Q: The target is an acylphosphatase from Cytophagales.

Target sequence: MHTNKKHYKISVIGKVQGVGYRAFAKNIADKLGVKGFVKNEHDGTVYMEAEAPQVTVEKFLLECHKGPQLSKVDHMDIIQVPVTDFTDFNIQTH

Starting minibinder: MSERNRLMNEFYHFARELGAEDKILEFIRALFGGDRDPLEVLAEKAARSPVFRAFLERVRRARQ

Co-folded model of the target and the binder:
């Protein structure tokens, strides 16, 4: 493998549901070329998986910590996992 | 929560309080761009930057 693609599981904790977070994450991911998905969890967190070259995913992490205007991100839990070769970035509902 | 995640989250809030948001991406890259000990990364940054030095002092104080 000659790419530096990375895959992260990301949980976002704070005032992050009902504030446009998933649409925000989708827009940033599409702009940057990040693949994966975003969904709301029943515990009030937002869960994402993000797959992109390391330099790109670092920018994604920064934007996700900022969040959209109405959000308040208290922290993110980030775990690196093996690449699974996502082909797009989707908002999931379940 | 890993030490890397804890420092990244704490620094994000610290840097925003100081208006030093330009340092946040720098720190994310240092923490996630390799397999280095997060506290060693912070200590090296602190040796060369007043912002990171102030953050290291906050981290030390919070862990007393």
């Amino acid at each position: 493998m000659h790419t530096n693609k990375k895959h992260y599981k990301i949980s976002v904790i704070g005032k992050v549901q009902g504030v446009g977070y998933r649409a925000f994450a989708k827009n940033i991911a599409d702009k940057l070329g990040v693949k994966g998905f975003v969904k709301n969890e029943h515990d009030g967190t937002v869960y994402m998986e993000a797959e992109a070259p390391q330099v790109t995913v670092e920018k994604f992490l920064l934007e996700c910590h900022k969040g959209p205007q109405l959000s308040k991100v208290d922290h993110m839990d980030i775990i690196q996992v093996p690449v699974t070769d996502f082909t797009d970035f989707n908002i999931q509902t379940h | 929560m890993s030490e890397r995640n804890r420092l990244m989250n704490e620094f994000y809030h610290f840097a925003r309080e100081l208006g030093a948001e330009d340092k946040i991406l720098e720190f994310i890259r240092a923490l996630f761009g390799g397999d280095r000990d997060p506290l060693e990364v912070l200590a090296e940054k602190a040796a060369r930057s007043p912002v990171f030095r102030a953050f290291l002092e906050r981290v030390r104080r919070a862990r007393q």

A: All structures and binding effects discussed here are computed predictions, not measurements.

Q: The first step is H13L. In the binder's first helix, His13 hydrogen-bonds to the backbone of target Asp74. What does leucine do?

A: It is predicted to bind worse, so the starting design remains the baseline. Leu13 makes no steady contact with the target. Binder Glu21 gains a salt bridge to target Lys66, but that apparently cannot make up for the hydrogen bond, which a leucine side chain cannot form.

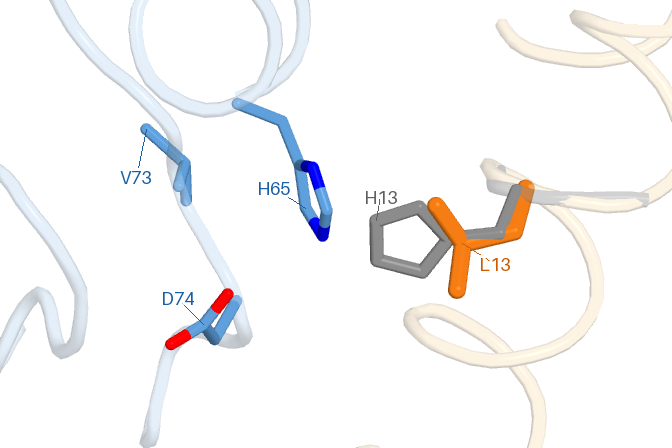
H13L beside target His65, Val73 and Asp74, with the old side chain gray, the new one orange and target residues blue. These views use one predicted model apiece and draw its polar contacts as dashes; only those that persist from model to model count as bonds in the text.

Q: What about L25R with I28T, in the second helix? Both original residues rest against target Glu58, and Ile28 also meets target Leu62.

A: Computed binding goes down sharply, and the pair is dropped. The binder cannot be placed reliably, so there are no new contacts to read. Making two hydrophobic residues polar probably spoils the packing against the target's helix, though neither mutation can be singled out.

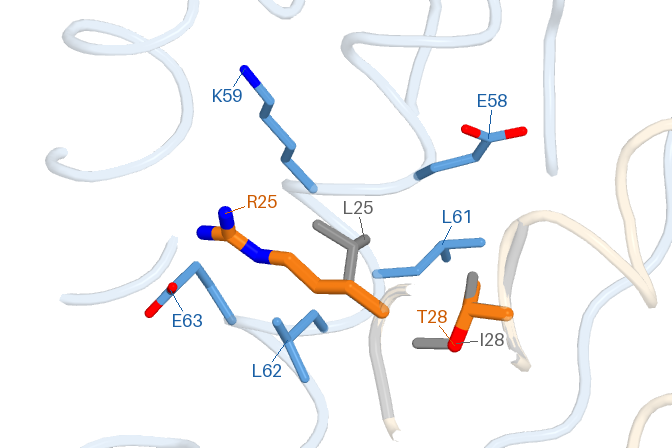
L25R and I28T overlaid on the baseline pose, near target Glu58, Lys59, Leu61 and Leu62.

Q: Suppose only Ile28 changes, through I28L, at that same contact with target Glu58 and Leu62?

A: This is predicted to weaken binding and is not kept. The binding arrangement becomes uncertain. Leucine matches isoleucine in size and is similarly hydrophobic, but it branches farther from the backbone, which suggests that shape matters here.

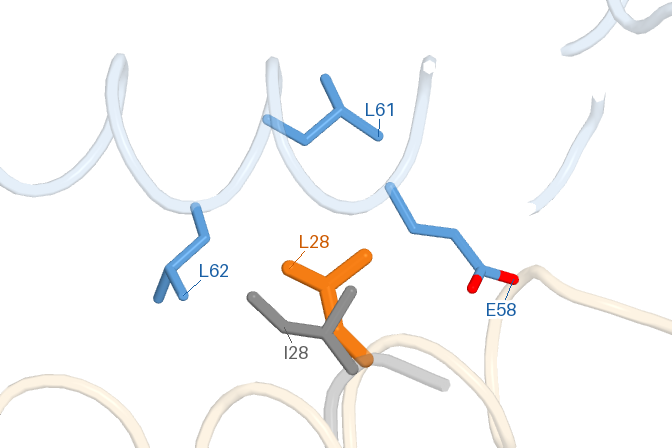
I28L with target Glu58, Leu61 and Leu62.

Q: Binder Tyr12 lies against target His65. How does Y12T fare?

A: It is expected to hurt, so tyrosine stays. No dependable model of the complex emerges. Threonine is probably too short to replace an aromatic ring against the histidine, and it is also less suited to a helix.

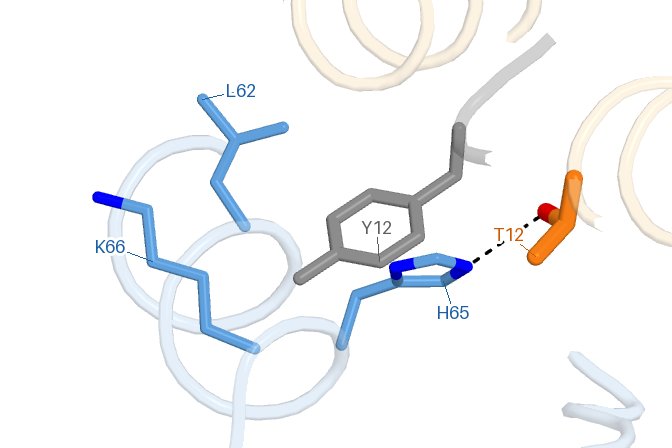
Y12T with target Leu62, His65 and Lys66.

Q: And N5I with Y12L? Besides changing that tyrosine, this replaces binder Asn5, which touches target Asp77 and Ile78 and hydrogen-bonds to the Ile78 backbone.

A: The variant is predicted to bind far worse and is set aside. Its position on the target is unresolved. Losing a hydrogen bond and an aromatic contact together is a plausible cause, but their shares cannot be separated.

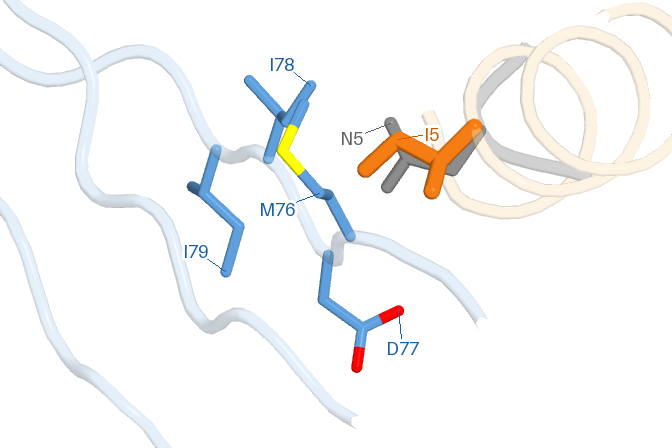
N5I overlaid on the baseline pose, beside target Met76, Asp77 and Ile78.

Q: Next come M8H and R48K. Binder Met8 sits against target His65 and Met76, while Arg48, in the binder's third helix, has no steady target contact. What happens?

A: Computed binding goes up, and both mutations enter the baseline. His8 touches and hydrogen-bonds to target His65 but gives up Met76, while Lys48 stays out of the interface. Binder Glu21 gains a salt bridge to target Lys66, and the backbone of binder Phe32 hydrogen-bonds to target Tyr8. These polar contacts may contribute, but the gain belongs to the pair.

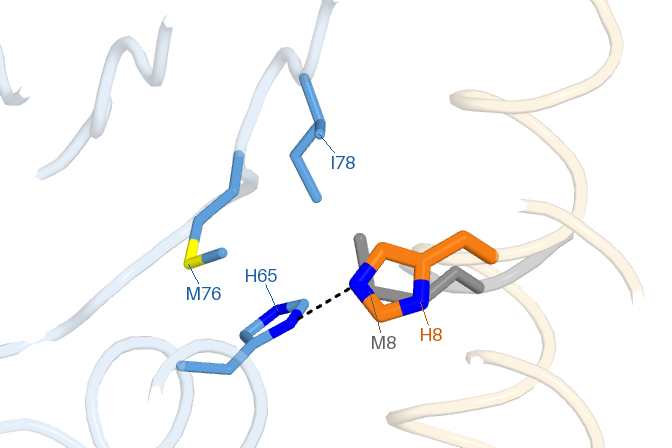
M8H with target His65, Met76 and Ile78.

Q: What of I28F with F32G? Binder Ile28 meets target Glu58 and Leu62, and binder Phe32 nestles against target Tyr8 and Ile78.

A: Together they are predicted to weaken binding greatly, and neither is kept. The model finds no trustworthy placement. Glycine removes a ring and tends to loosen helices, while phenylalanine may crowd position 28; either could be responsible.

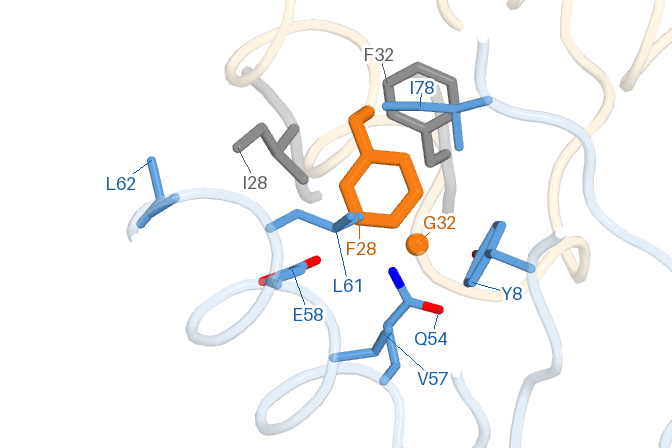
I28F and F32G with target Tyr8, Glu58, Leu61, Leu62 and Ile78.

Q: N5S shortens the binder residue that lies along target Asp77 and Ile78 and bonds to the Ile78 backbone. What is the result?

A: It is predicted to bind better and becomes the baseline. Ser5 keeps the hydrogen bond while shedding the packing, and the salt bridge from binder Glu21 to target Lys66 disappears. The contacts alone do not explain the gain; perhaps serine makes the same bond with less crowding.

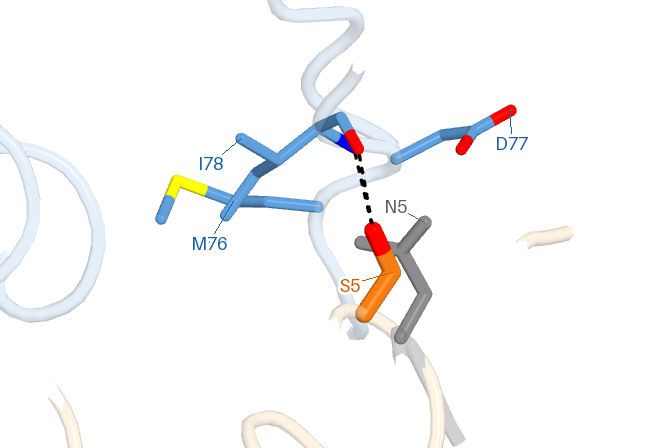
N5S with target Met76, Asp77 and Ile78.

Q: Binder Phe32 now touches target Tyr8, Leu61 and Ile78. What does F32E do?

A: Computed binding falls steeply, so phenylalanine stays. No reliable arrangement is found. The likely problem is that a charged carboxylate must give up water to sit among these largely hydrophobic side chains, and gets little in return.

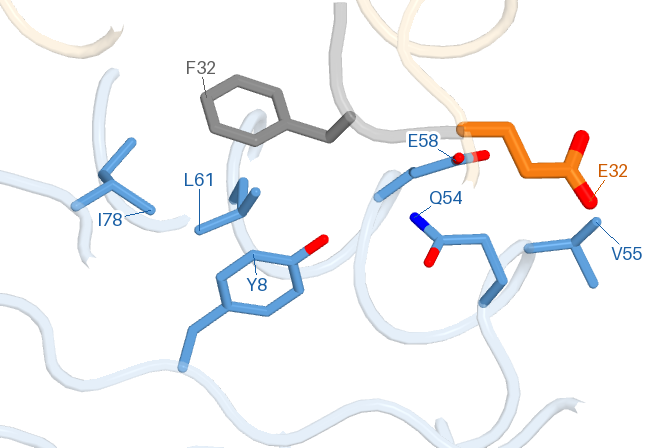
F32E overlaid on the baseline pose, near target Tyr8, Glu58, Leu61 and Ile78.

Q: How about Y12T together with I24V? Binder Tyr12 contacts target His65, and binder Ile24 contacts target Leu62.

A: The combination is expected to hurt badly and is discarded. Where it would sit is unclear. Y12T is already unfavorable alone, and trimming Ile24 may remove further packing, although the changed baseline prevents a clean comparison.

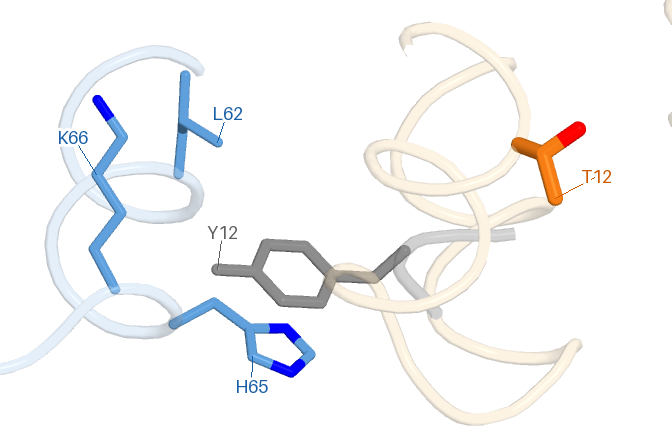
Y12T overlaid on the baseline pose, beside target Leu62, His65 and Lys66.

Q: H8M puts methionine back, replacing the binder histidine that touches and hydrogen-bonds to target His65. How does that compare?

A: It is predicted to strengthen binding and is carried forward. Met8 again reaches target His65 and Met76, and binder Asn9 gains a hydrogen bond to His65. Methionine may supply broader packing while its neighbor handles the polar contact. This also cautions against crediting histidine for the earlier gain from M8H with R48K.

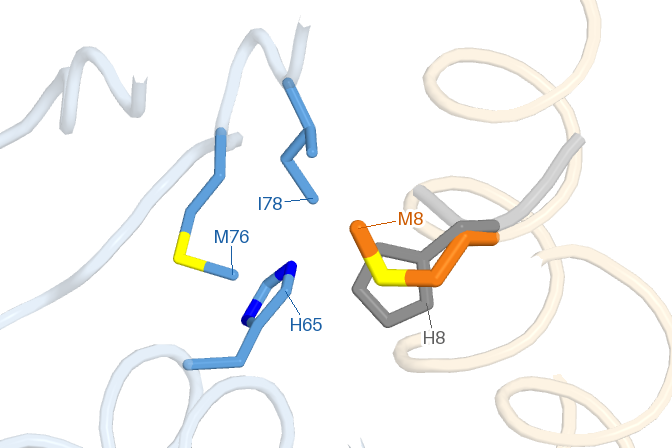
H8M with target His65, Met76 and Ile78.

Q: Now N9S with S49D. Binder Asn9 hydrogen-bonds to target His65 and the Met76 backbone, and leans on target His75. Ser49, in a binder loop, has no steady target contact. What follows?

A: This variant is predicted to bind far worse, leaving the baseline unchanged. The binder takes a different pose, with Ser9 only grazing target Leu62 and Lys66, and Asp49 making no steady contact. Aspartate might disturb the binder's own loop, but this step cannot tell which mutation causes the shift.

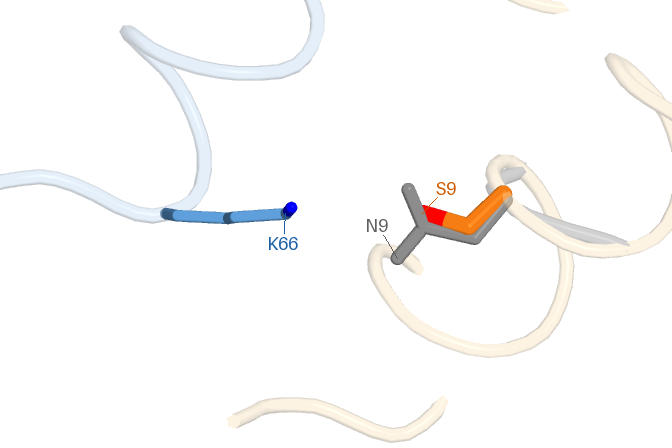
N9S near target Lys66, with the baseline binder overlaid on the variant's pose.

Q: What if that same Asn9 changes through N9K, while I24H replaces the isoleucine against target Leu62?

A: Computed binding goes down a long way, and both are dropped. The complex has no well-defined arrangement. Lysine may be too long for asparagine's hydrogen bonds, and histidine may be a poor partner for leucine, but the effects are entangled.

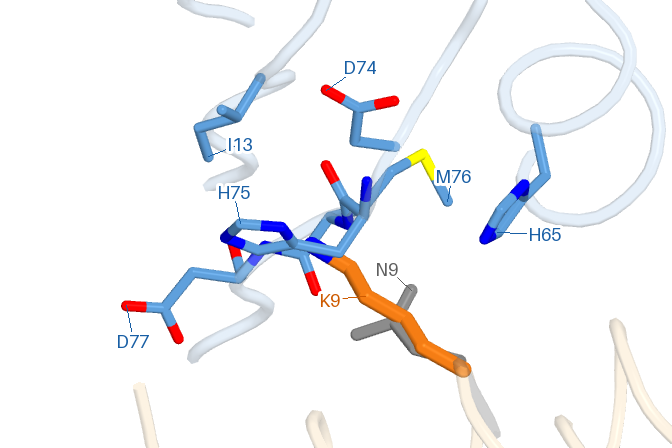
N9K overlaid on the baseline pose, near target His65, His75 and Met76.

Q: Another step pairs N9S with K23L. Binder Asn9 still engages target His65, His75 and Met76, while binder Lys23, in the second helix, has no steady target contact. How does it go?

A: The pair is predicted to bind better and joins the baseline. Ser9 keeps both hydrogen bonds and fits against target His65 and His75. Binder His13 adds contact with target His65 and a bond to the Val73 backbone. Target Leu61 gains contact with binder Met8 but loses binder Ile28, and the backbone bond from binder Phe32 to target Tyr8 goes.

Serine may let the first helix settle closer, while Leu23, which stays off the target, could act through the binder's fold. Neither is isolated, and the two opposite outcomes with N9S suggest that its partner mutation matters.

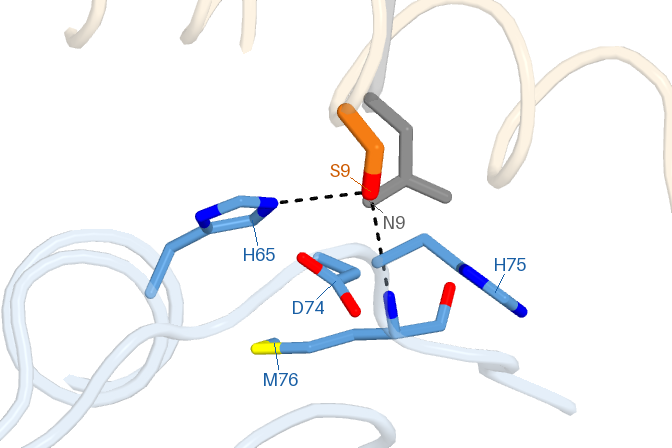
N9S with target His65, Asp74, His75 and Met76.

Q: F32Y adds a hydroxyl to the binder ring lying against target Tyr8, Leu61 and Ile78. That residue's backbone currently bonds to target Gln54. What is the effect?

A: It is expected to hurt and is not adopted. Tyr32 keeps the same packing partners, but its backbone bond switches to target Tyr8. Binder Ile28 regains target Leu61, while binder Met8 loses target Leu61, His65 and Ile78. Accommodating the hydroxyl may shift the binder enough to loosen the packing around Met8.

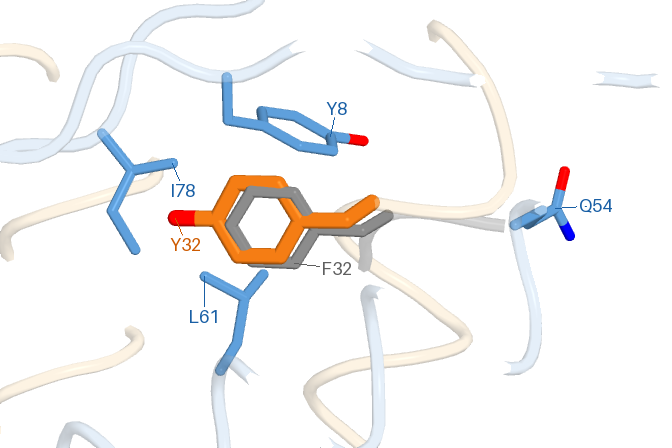
F32Y with target Tyr8, Gln54, Leu61 and Ile78.

Q: Binder Leu25 rests on target Glu58 and Lys59. What about L25N?

A: It is predicted to weaken binding severely, so leucine stays. No convincing placement remains. Although both target residues end in charges, leucine probably covers their hydrocarbon stems, which a polar asparagine would do poorly.

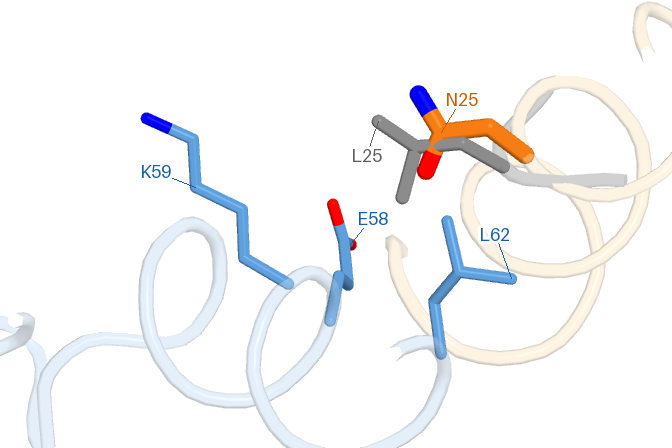
L25N with target Glu58, Lys59 and Leu62.

Q: And S9K alone, replacing the binder serine that bonds to target His65 and the Met76 backbone?

A: Computed binding drops sharply, and serine is retained. The binder adopts another pose, in which Lys9 has no steady target contact. With lysine now isolated, the likely reading is that a long, charged side chain does not fit this close polar site.

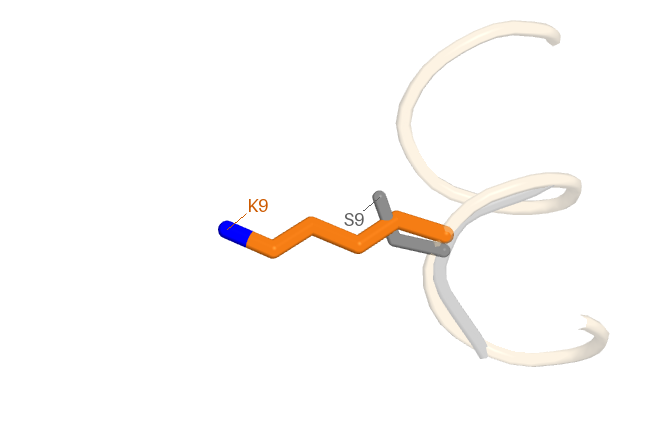
S9K, with the baseline binder overlaid on the variant's pose and no target residues drawn.

Q: Binder His13 touches target His65 and hydrogen-bonds to the backbones of target Val73 and Asp74. How does H13R fare?

A: It is predicted to bind far worse, so histidine stays. Arg13 keeps the bond to target Asp74 but loses Val73 and His65. Taken with H13L, this suggests that the site favors a compact ring able to pack and hydrogen-bond at once.

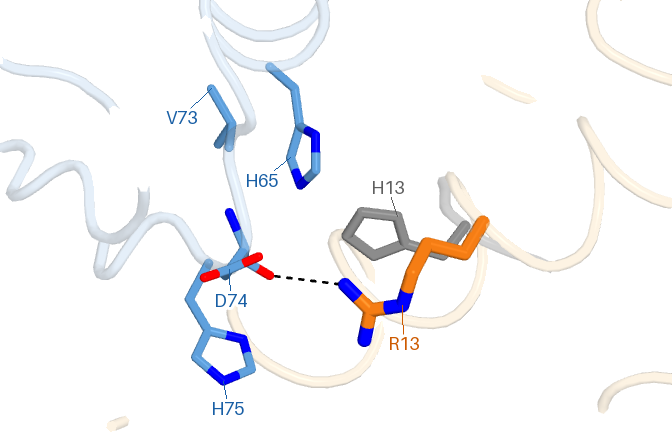
H13R with target His65, Val73, Asp74 and His75.

Q: Which design comes out best overall?

A: The baseline carrying N5S, N9S, K23L and R48K, with Met8 restored. It is predicted to bind far better than the starting design, and its interface is modelled with confidence.

Final sequence: MSERSRLMSEFYHFARELGAEDLILEFIRALFGGDRDPLEVLAEKAAKSPVFRAFLERVRRARQ

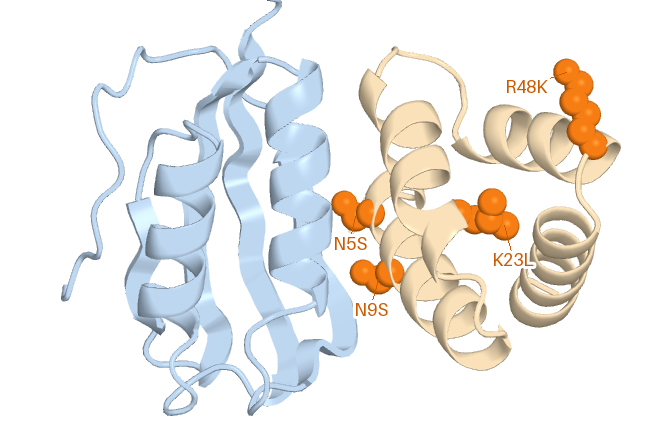
The whole final complex, with the target pale blue, the binder pale orange and side chains that differ from the start as orange spheres.

Q: What does this target want from a binder?

A: The predictions favor two helices with different jobs. The first offers compact polar side chains to the backbone of the target's strand: Ser5 to Ile78, Ser9 to Met76, and His13 to Val73 and Asp74. Binder Met8 and Tyr12 add flexible hydrophobic and aromatic packing around target His65.

On the second helix, they favor hydrophobic Ile24, Leu25 and Ile28 over the patch formed by target Glu58, Lys59 and Leu62, and an unsubstituted Phe32 ring against target Tyr8, Leu61 and Ile78. Binder Arg29 forms a salt bridge with target Glu58, though no step tests its value.

They disfavor lysine at binder position 9, leucine or arginine at 13, loss of the ring at 12, and polar replacements at 25 or 32. Even conservative swaps such as I28L and F32Y are expected to hurt, so side chains should match this surface in shape as well as chemistry.